# Nanobody substitutions against a putative pterin-4-alpha-carbinolamine dehydratase

The nanobody covered a largely hydrophobic helix face, together with a neighboring loop and an exposed strand edge, on a putative pterin-4-alpha-carbinolamine dehydratase from Polyangiaceae.

Target sequence: MSKREQLSGDAIASFVGTHPGWERAGDALERVYPFPDYSAAVGFVMRVALAAERRDHHPDLLLSWGKVKVSWSTHDAGGITGLDTEMAALCDRLSAG

Starting nanobody: QVQLQESGGGLVQPGGSLRLSCAASGFTVSSYIVGWVRQAPGEGREWVSAILWSSGITYYADSVKGRFTIARDNVKNTLYLLMDSLKSDDTAVYYCARLDIGLTGGGGTKSYWGQGTQVTVSS

Predicted starting complex, target first:
């Protein structure tokens, strides 16, 4: 299965069940990451943005004081794909540091 | 349309200084991160320094802290990177980059990049 094809509902549920903090929100995977301050949140956003550029696949990012909401979806596939779950897992690693 | 143009690169000896400039056009007052990314030959891109437009909060990579200063002139819509105590490891193409932050309807966060300016630190 191509990483850019829609995942089944079972595959999405499996990802959410094994990756705490991630939720399905309609056609997207979403997570809110807490940070101690704006500077840490900015650093995380910057790391995610470079990873997104490398894969030519970009999330929606909402930066607030002390937190970042990340939303992954594959717009032209109309939903959540294997690339979205891959990038979501990468965000978990980037949030640590 | 946001456009970014870098200038101020060149050849400098170790320990020297340079000031990079990034002229921006099409600038808006939305929340953005704007800063400097560098890429040395054969390496990936790394953020060097950035500033959150609305608050003025700055970021510096550990490798440049104490040596580089990011500054912004809101009147001229110009971003600066003041580079002091340059080392050979600072040799890279330096890009001005902007990240538009906020909610989009699945269209993704937009990024904008200049064409880059070469900085070479060599004796």
């Amino acid at each position: 299965m191509s990483k850019r094809e829609q995942l089944s509902g079972d595959a999405i549920a499996s990802f959410v069940g094994t990756h705490p903090g991630w939720e399905r929100a309609g056609d997207a995977l979403e997570r809110v990451y807490p940070f101690p301050d704006y500077s840490a949140a900015v650093g995380f956003v910057m790391r995610v943005a470079l990873a997104a550029e490398r894969r030519d696949h970009h999330p929606d990012l909402l930066l607030s004081w002390g937190k970042v909401k990340v939303s992954w979806s594959t717009h032209d596939a109309g939903g959540i794909t294997g690339l979205d779950t891959e990038m979501a897992a990468l965000c978990d690693r980037l949030s640590a540091g | 349309q946001v456009q970014l143009q870098e200038s101020g690169g060149g050849l400098v000896q170790p320990g020297g200084s340079l000031r990079l400039s990034c002229a921006a056009s099409g600038f808006t007052v939305s929340s953005y991160i704007v800063g400097w990314v560098r890429q040395a030959p054969g390496e990936g891109r790394e953020w060097v320094s950035a500033i959150l437009w609305s608050s003025g909060i700055t970021y510096y990579a550990d490798s440049v802290k104490g040596r580089f200063t990011i500054a912004r002139d809101n009147v001229k819509n110009t971003l600066y990177l003041l580079m002091d105590s340059l080392k050979s490891d600072d040799t890279a193409v330096y890009y001005c980059a902007r990240l538009d932050i906020g909610l989009t309807g699945g269209g993704g966060t937009k990024s904008y990049w200049g064409q880059g300016t070469q900085v070479t630190v060599s004796s």

Numbering is sequential along each chain, not by antibody convention. At the start, the binder's framework and CDRs lay against the target helix from Tyr38 to Glu53, while CDR3 also followed target Pro59 to Leu63. The structures and binding effects described here may be plausible, but all were computed and none measured.

## Variant 1: Y59S

Basically, Y59S pushed predicted binding upward. In CDR2, Tyr59 had rested against target Met46, whereas serine sat against target Ser39 and Val42 and hydrogen-bonded to the backbone and side chain of Ser39. A small hydroxyl side chain probably fitted this polar spot better than a bulky ring. This became the working design.

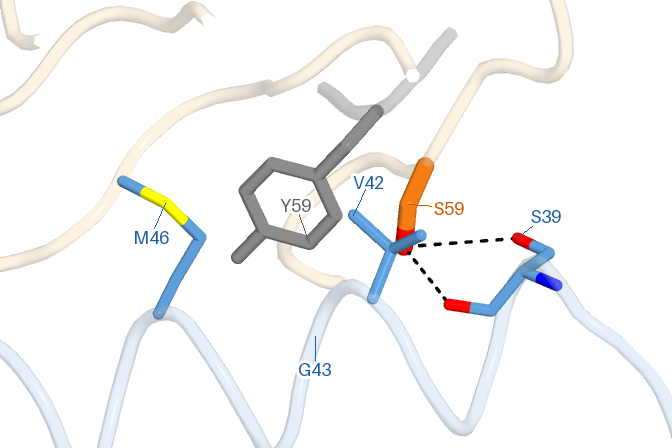
Y59S beside target Ser39, Val42, Gly43 and Met46, with the old side chain gray, the new one orange and target residues blue. Here and below, any dashes link polar atoms that lie close in one sampled model; only those that persist from model to model count as bonds in the text.

## Variant 2: I101L

Think of I101L as a neutral substitution for predicted binding. Either isomer at this CDR3 position touched target Leu63, suggesting that the hydrophobic contact tolerated a shift in branching. Ile101 stayed.

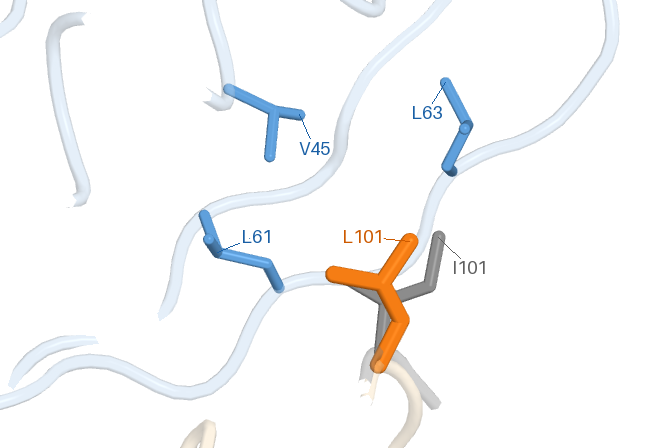
I101L with target Val45, Leu61 and Leu63.

## Variant 3: G105L

G105L was evaluated for its modelled effect on binding, and the call was neutral. Neither glycine nor leucine at this CDR3 position made lasting contact with the target, so the added hydrophobic surface found no partner. It was not kept.

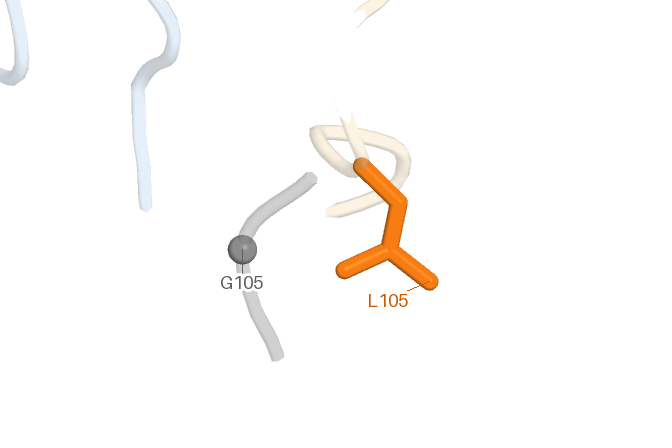
G105L, with the old binder overlaid on the new pose and no target residue near enough to draw.

## Variant 4: G105D

G105D basically left predicted binding where it was. Unlike glycine, the aspartate made a backbone hydrogen bond to target Asp60, but it also brought like charges together. The effects may have cancelled, and Gly105 stayed.

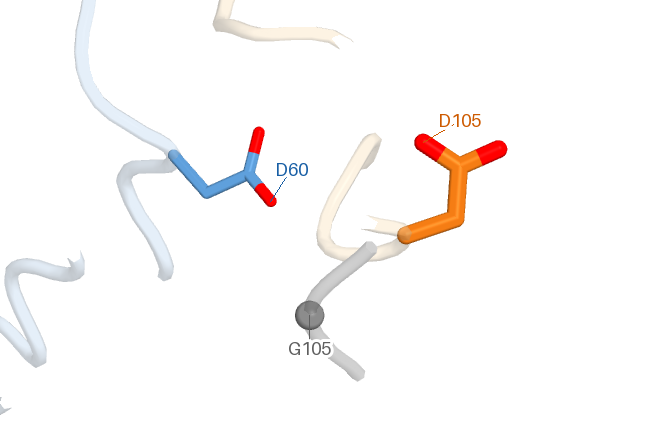
G105D near target Asp60, with the old binder overlaid on the new pose.

## Variant 5: I101L/G102S/S111F

Think of I101L/G102S/S111F as a predicted upgrade to binding. In CDR3, Ser111 had hydrogen-bonded to target Glu53; phenylalanine instead spread across target Met46, Ala49, Leu50 and Glu53. Binder Leu101 still touched target Leu63, while Ser102 gave up glycine's backbone bond with target Leu61. Binder Ser59 and Thr109 also lost some hydrogen bonding.

Covering the hydrophobic helix face plausibly outweighed those losses, although no variant isolated S111F. All three substitutions entered the working design.

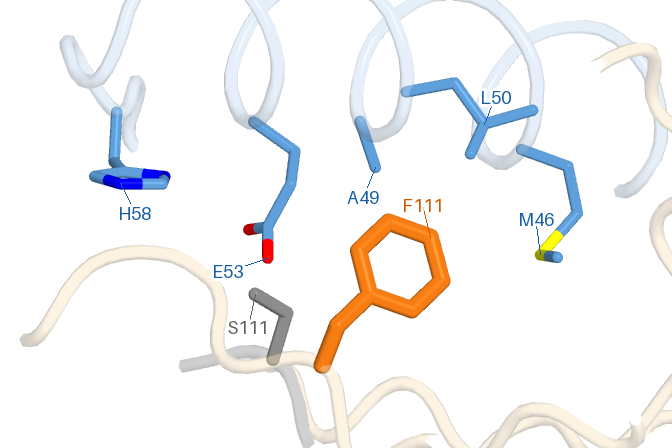
S111F with target Met46, Ala49, Leu50, Glu53 and His58.

## Variant 6: I33V/S59Y/F111Y

I33V/S59Y/F111Y was evaluated, and the binding prediction was strongly unfavorable. Shortening Ile33 in CDR1 removed its contacts with target Val42, Val45 and Met46. Binder Tyr59 lacked serine's bond to the target Ser39 backbone. Binder Tyr111 left target Met46, Leu50 and Glu53 and bonded to the Pro59 backbone. Any of these changes could have contributed, and none was kept.

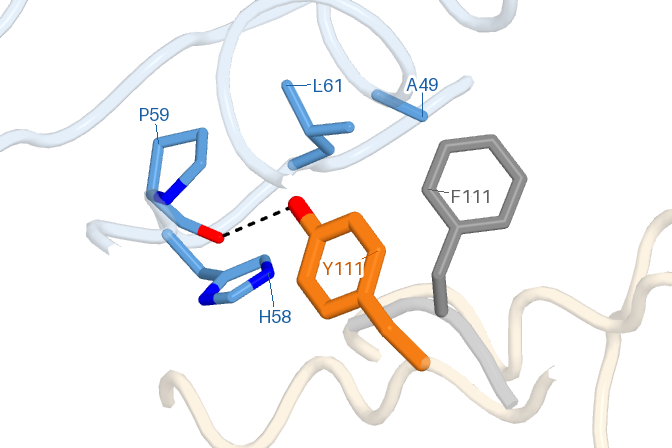
F111Y with target Ala49, His58, Pro59 and Leu61, the old binder overlaid on the new pose.

## Variant 7: S31T/S59Y/F111Y

Basically, S31T/S59Y/F111Y pushed predicted binding far downward. CDR1 position 31 stayed off the interface, binder Tyr59 only grazed target Ser39 and Val42, and binder Tyr111 again turned toward the target Pro59 backbone. With Ile33 intact, suspicion fell on one or both tyrosines. The working design was unchanged.

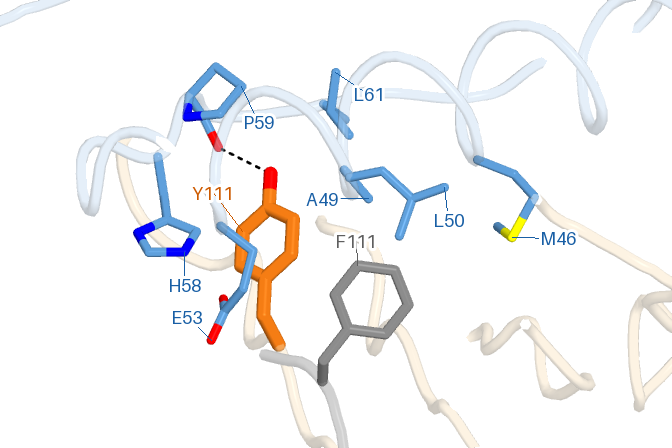
F111Y among target Met46, Ala49, Leu50, Glu53, His58, Pro59 and Leu61.

## Variant 8: V29I

Think of V29I as neutral for modelled binding. Neither side chain at this CDR1 position engaged the target, so the extra carbon presumably had little to offer. Val29 stayed.

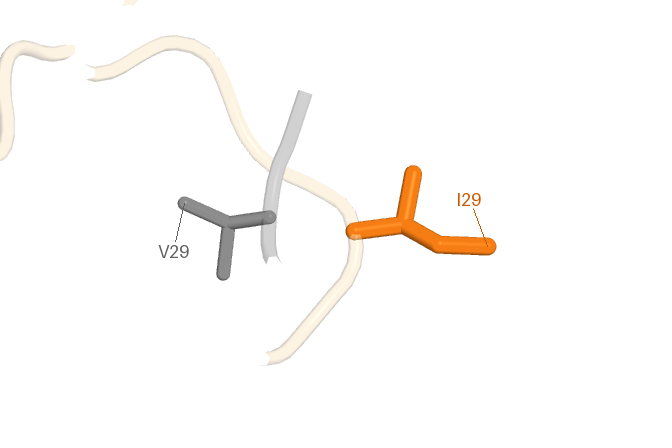
V29I, with no target residue close enough to show.

## Variant 9: S59Y

S59Y was evaluated alone, and the call on predicted binding was strongly unfavorable. The binder's tyrosine lay against target Gly43 and Met46, abandoning Val42 and the bond to the Ser39 backbone. Framework Val37 also lost target Leu50. This reversion, which was discarded, could by itself account for variants 6 and 7, leaving the cost of F111Y unknown.

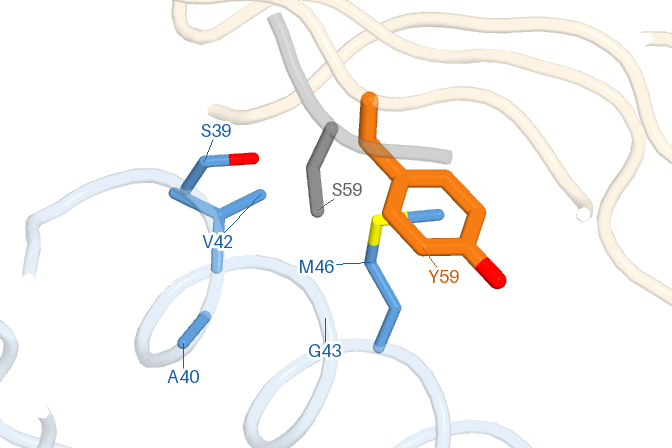
S59Y with target Ser39, Ala40, Val42, Gly43 and Met46.

## Variant 10: L52I

Basically, L52I moved predicted binding neither way. This CDR2 side chain kept target Tyr38 and exchanged Leu63 for Val42, while binder Ile33 lost target Met46. The hydrophobic trade seemed roughly even, and Leu52 stayed.

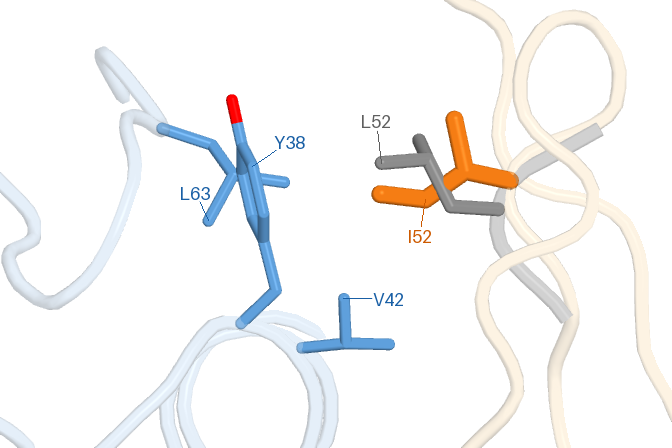
L52I with target Tyr38, Val42 and Leu63.

## Variant 11: L103M

Think of L103M as making no real difference to expected binding. In CDR3, flexible methionine settled against target Leu62, which leucine had only brushed. That contact apparently added little, and the substitution was not kept.

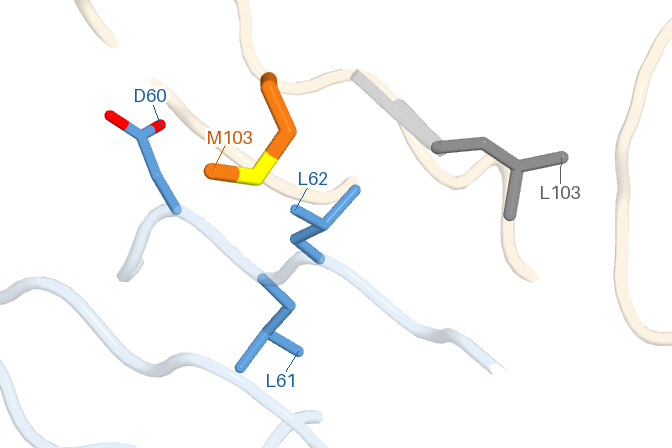
L103M with target Asp60, Leu61 and Leu62, the old binder overlaid on the new pose.

## Variant 12: S54D

S54D was evaluated for its computed effect on binding, and the call was favorable. Neither residue at this CDR2 position held a contact with the target, so direct interactions did not explain the gain. Elsewhere, binder Leu52 reached target Val42, binder Leu101 formed a backbone bond with target Leu61, and binder Ser102 leaned on target Asp60, while binder Ile33 and Trp113 lost contacts. Asp54 joined the working design.

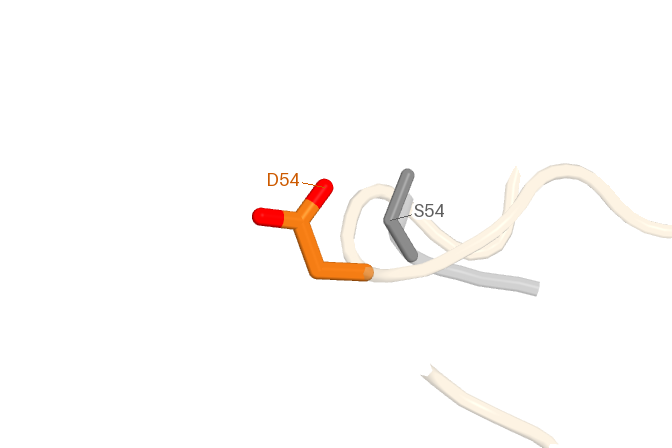
S54D, with no target residue within drawing range.

## Variant 13: S59Y/G106S/F111T

Basically, S59Y/G106S/F111T drove predicted binding sharply downward. Binder Tyr59 forfeited the hydrogen bonds to target Ser39, and Ser106 in CDR3 lost glycine's backbone bond to target His75. Binder Thr111 bonded to target Glu53 but no longer covered Met46, Ala49 or Leu50. The presence of S59Y obscured what the other substitutions cost. All were dropped.

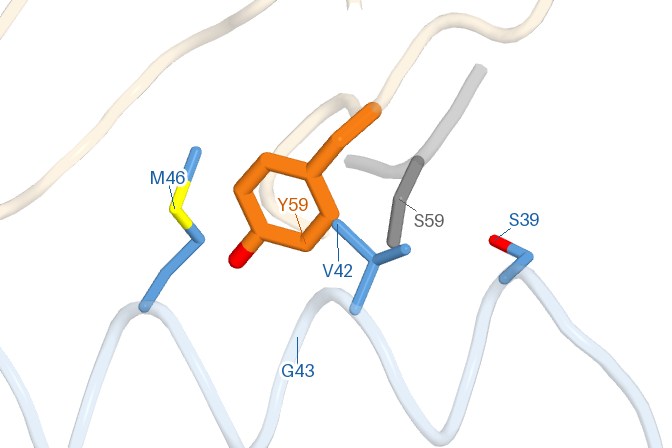
S59Y with target Ser39, Val42, Gly43 and Met46.

## Variant 14: S59Y

Think of S59Y, now alone on the Asp54 background, as a large predicted downgrade. The ring again lay over target Gly43 and Met46 without bonding to Ser39. Framework Trp47 regained its starting contacts with the target Met46 backbone and Leu50, apparently without compensating. Ser59 stayed.

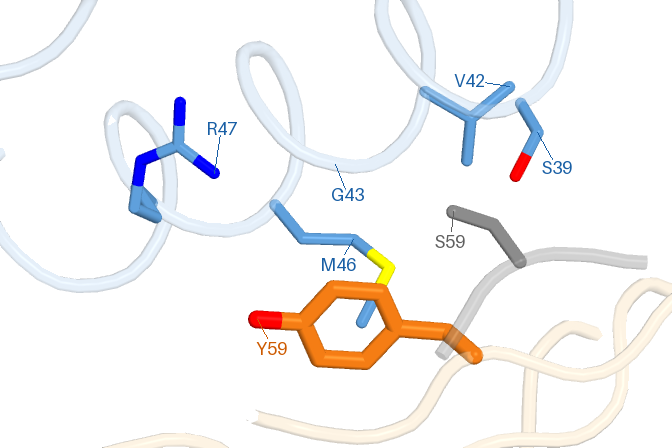
S59Y with target Ser39, Val42, Gly43, Met46 and Arg47.

## Variant 15: L52T/L101V/F111R

L52T/L101V/F111R was evaluated, and the modelled effect on binding was strongly unfavorable. Binder Thr52 lost target Tyr38 and scarcely reached Val42 and Leu63. Binder Val101 shifted its backbone pairing from target Leu61 to Leu63. Binder Arg111 formed a salt bridge with target Glu53 and a hydrogen bond to His58, but left the hydrophobic patch.

Since Ser59 was retained, reduced nonpolar contact was a likely cause, though no single substitution could be blamed. None was kept.

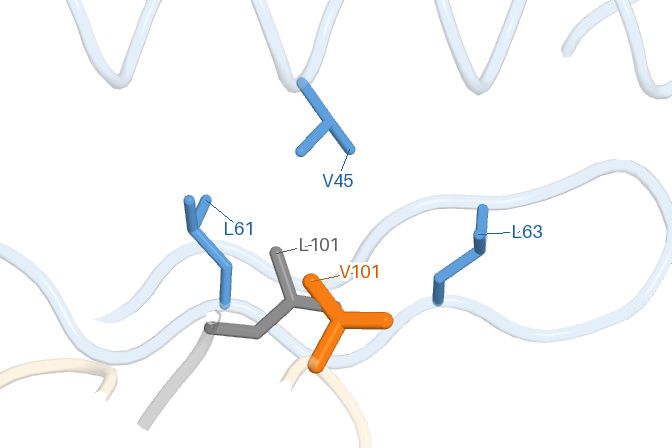
L101V with target Val45, Leu61 and Leu63.

## Variant 16: S59Y/T109N/F111I

Basically, S59Y/T109N/F111I sent expected binding far lower. Binder Tyr59 again lost target Ser39. In CDR3, Asn109 traded threonine's backbone pairing with target Pro59 for a bond to His58, and Ile111 reached target Ala49 and Leu50 but not Met46 or Glu53. S59Y alone may have been enough to cause the drop. The working design stood.

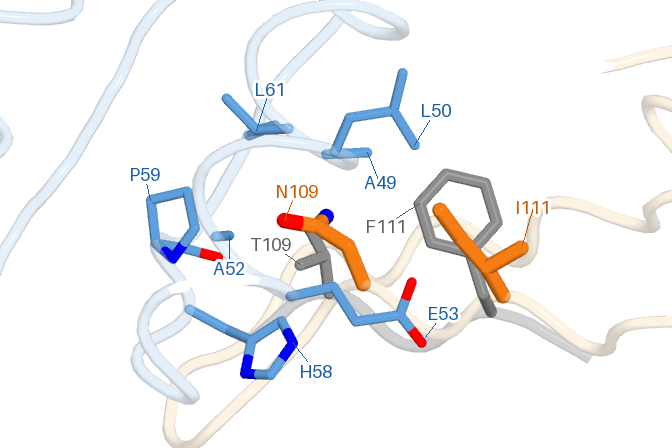
T109N/F111I with target Ala49, Leu50, Glu53, His58, Pro59 and Leu61.

## Variant 17: T109H

Think of T109H as a downgrade to predicted binding. Histidine kept target Ala49 and Leu61 and bonded to His58, but lost threonine's backbone pairing with Pro59. The bonds from binder Leu101 to target Leu61 and from binder Ser102 to target Asp60 also disappeared, suggesting that the larger ring unsettled CDR3 along the strand. Thr109 stayed.

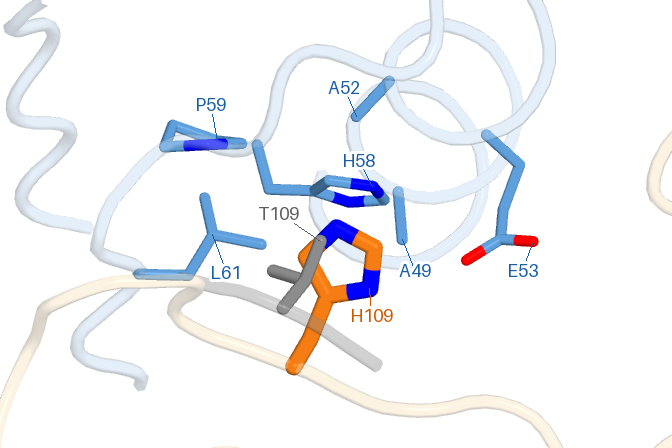
T109H with target Ala49, Ala52, Glu53, His58, Pro59 and Leu61.

## Final design: S54D/Y59S/I101L/G102S/S111F

Variant 12 was the best overall, with predicted binding far better than that of the starting nanobody.

Final sequence: QVQLQESGGGLVQPGGSLRLSCAASGFTVSSYIVGWVRQAPGEGREWVSAILWDSGITSYADSVKGRFTIARDNVKNTLYLLMDSLKSDDTAVYYCARLDLSLTGGGGTKFYWGQGTQVTVSS

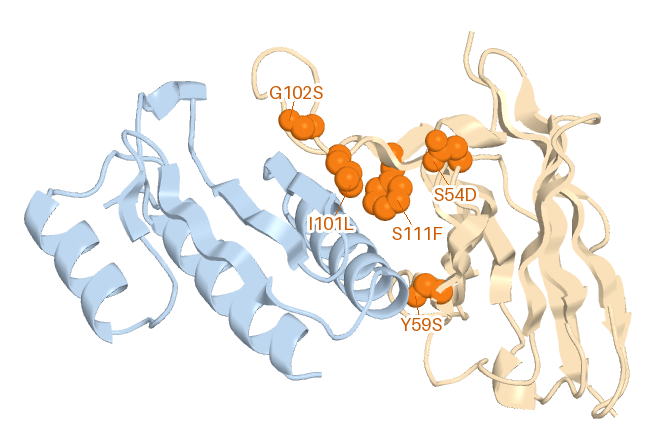
The final complex, with the target pale blue, the binder pale orange and the side chains that differ from the start as orange spheres.

## What this target wants from a binder

Most clearly, the predictions favored serine at binder position 59, small and able to hydrogen-bond to target Ser39. Every return to tyrosine came with a large predicted loss.

They also favored designs with hydrophobic cover on the helix: binder Phe111 over target Met46, Ala49 and Leu50, alongside binder Val37, Trp47, Leu99 and Trp113, and leucine or isoleucine at position 52 against target Tyr38. Designs that replaced Phe111 fared poorly even when they gained polar bonds, although that position was never varied alone.

Along the target's loop and strand, the predictions favored keeping CDR3 backbone pairing with Pro59 and Leu61, with threonine rather than histidine at binder position 109 and leucine or isoleucine at 101. Binder Asp54 helped for reasons that remained unclear, while the substitutions tried at 29, 103 and 105 offered no predicted gain.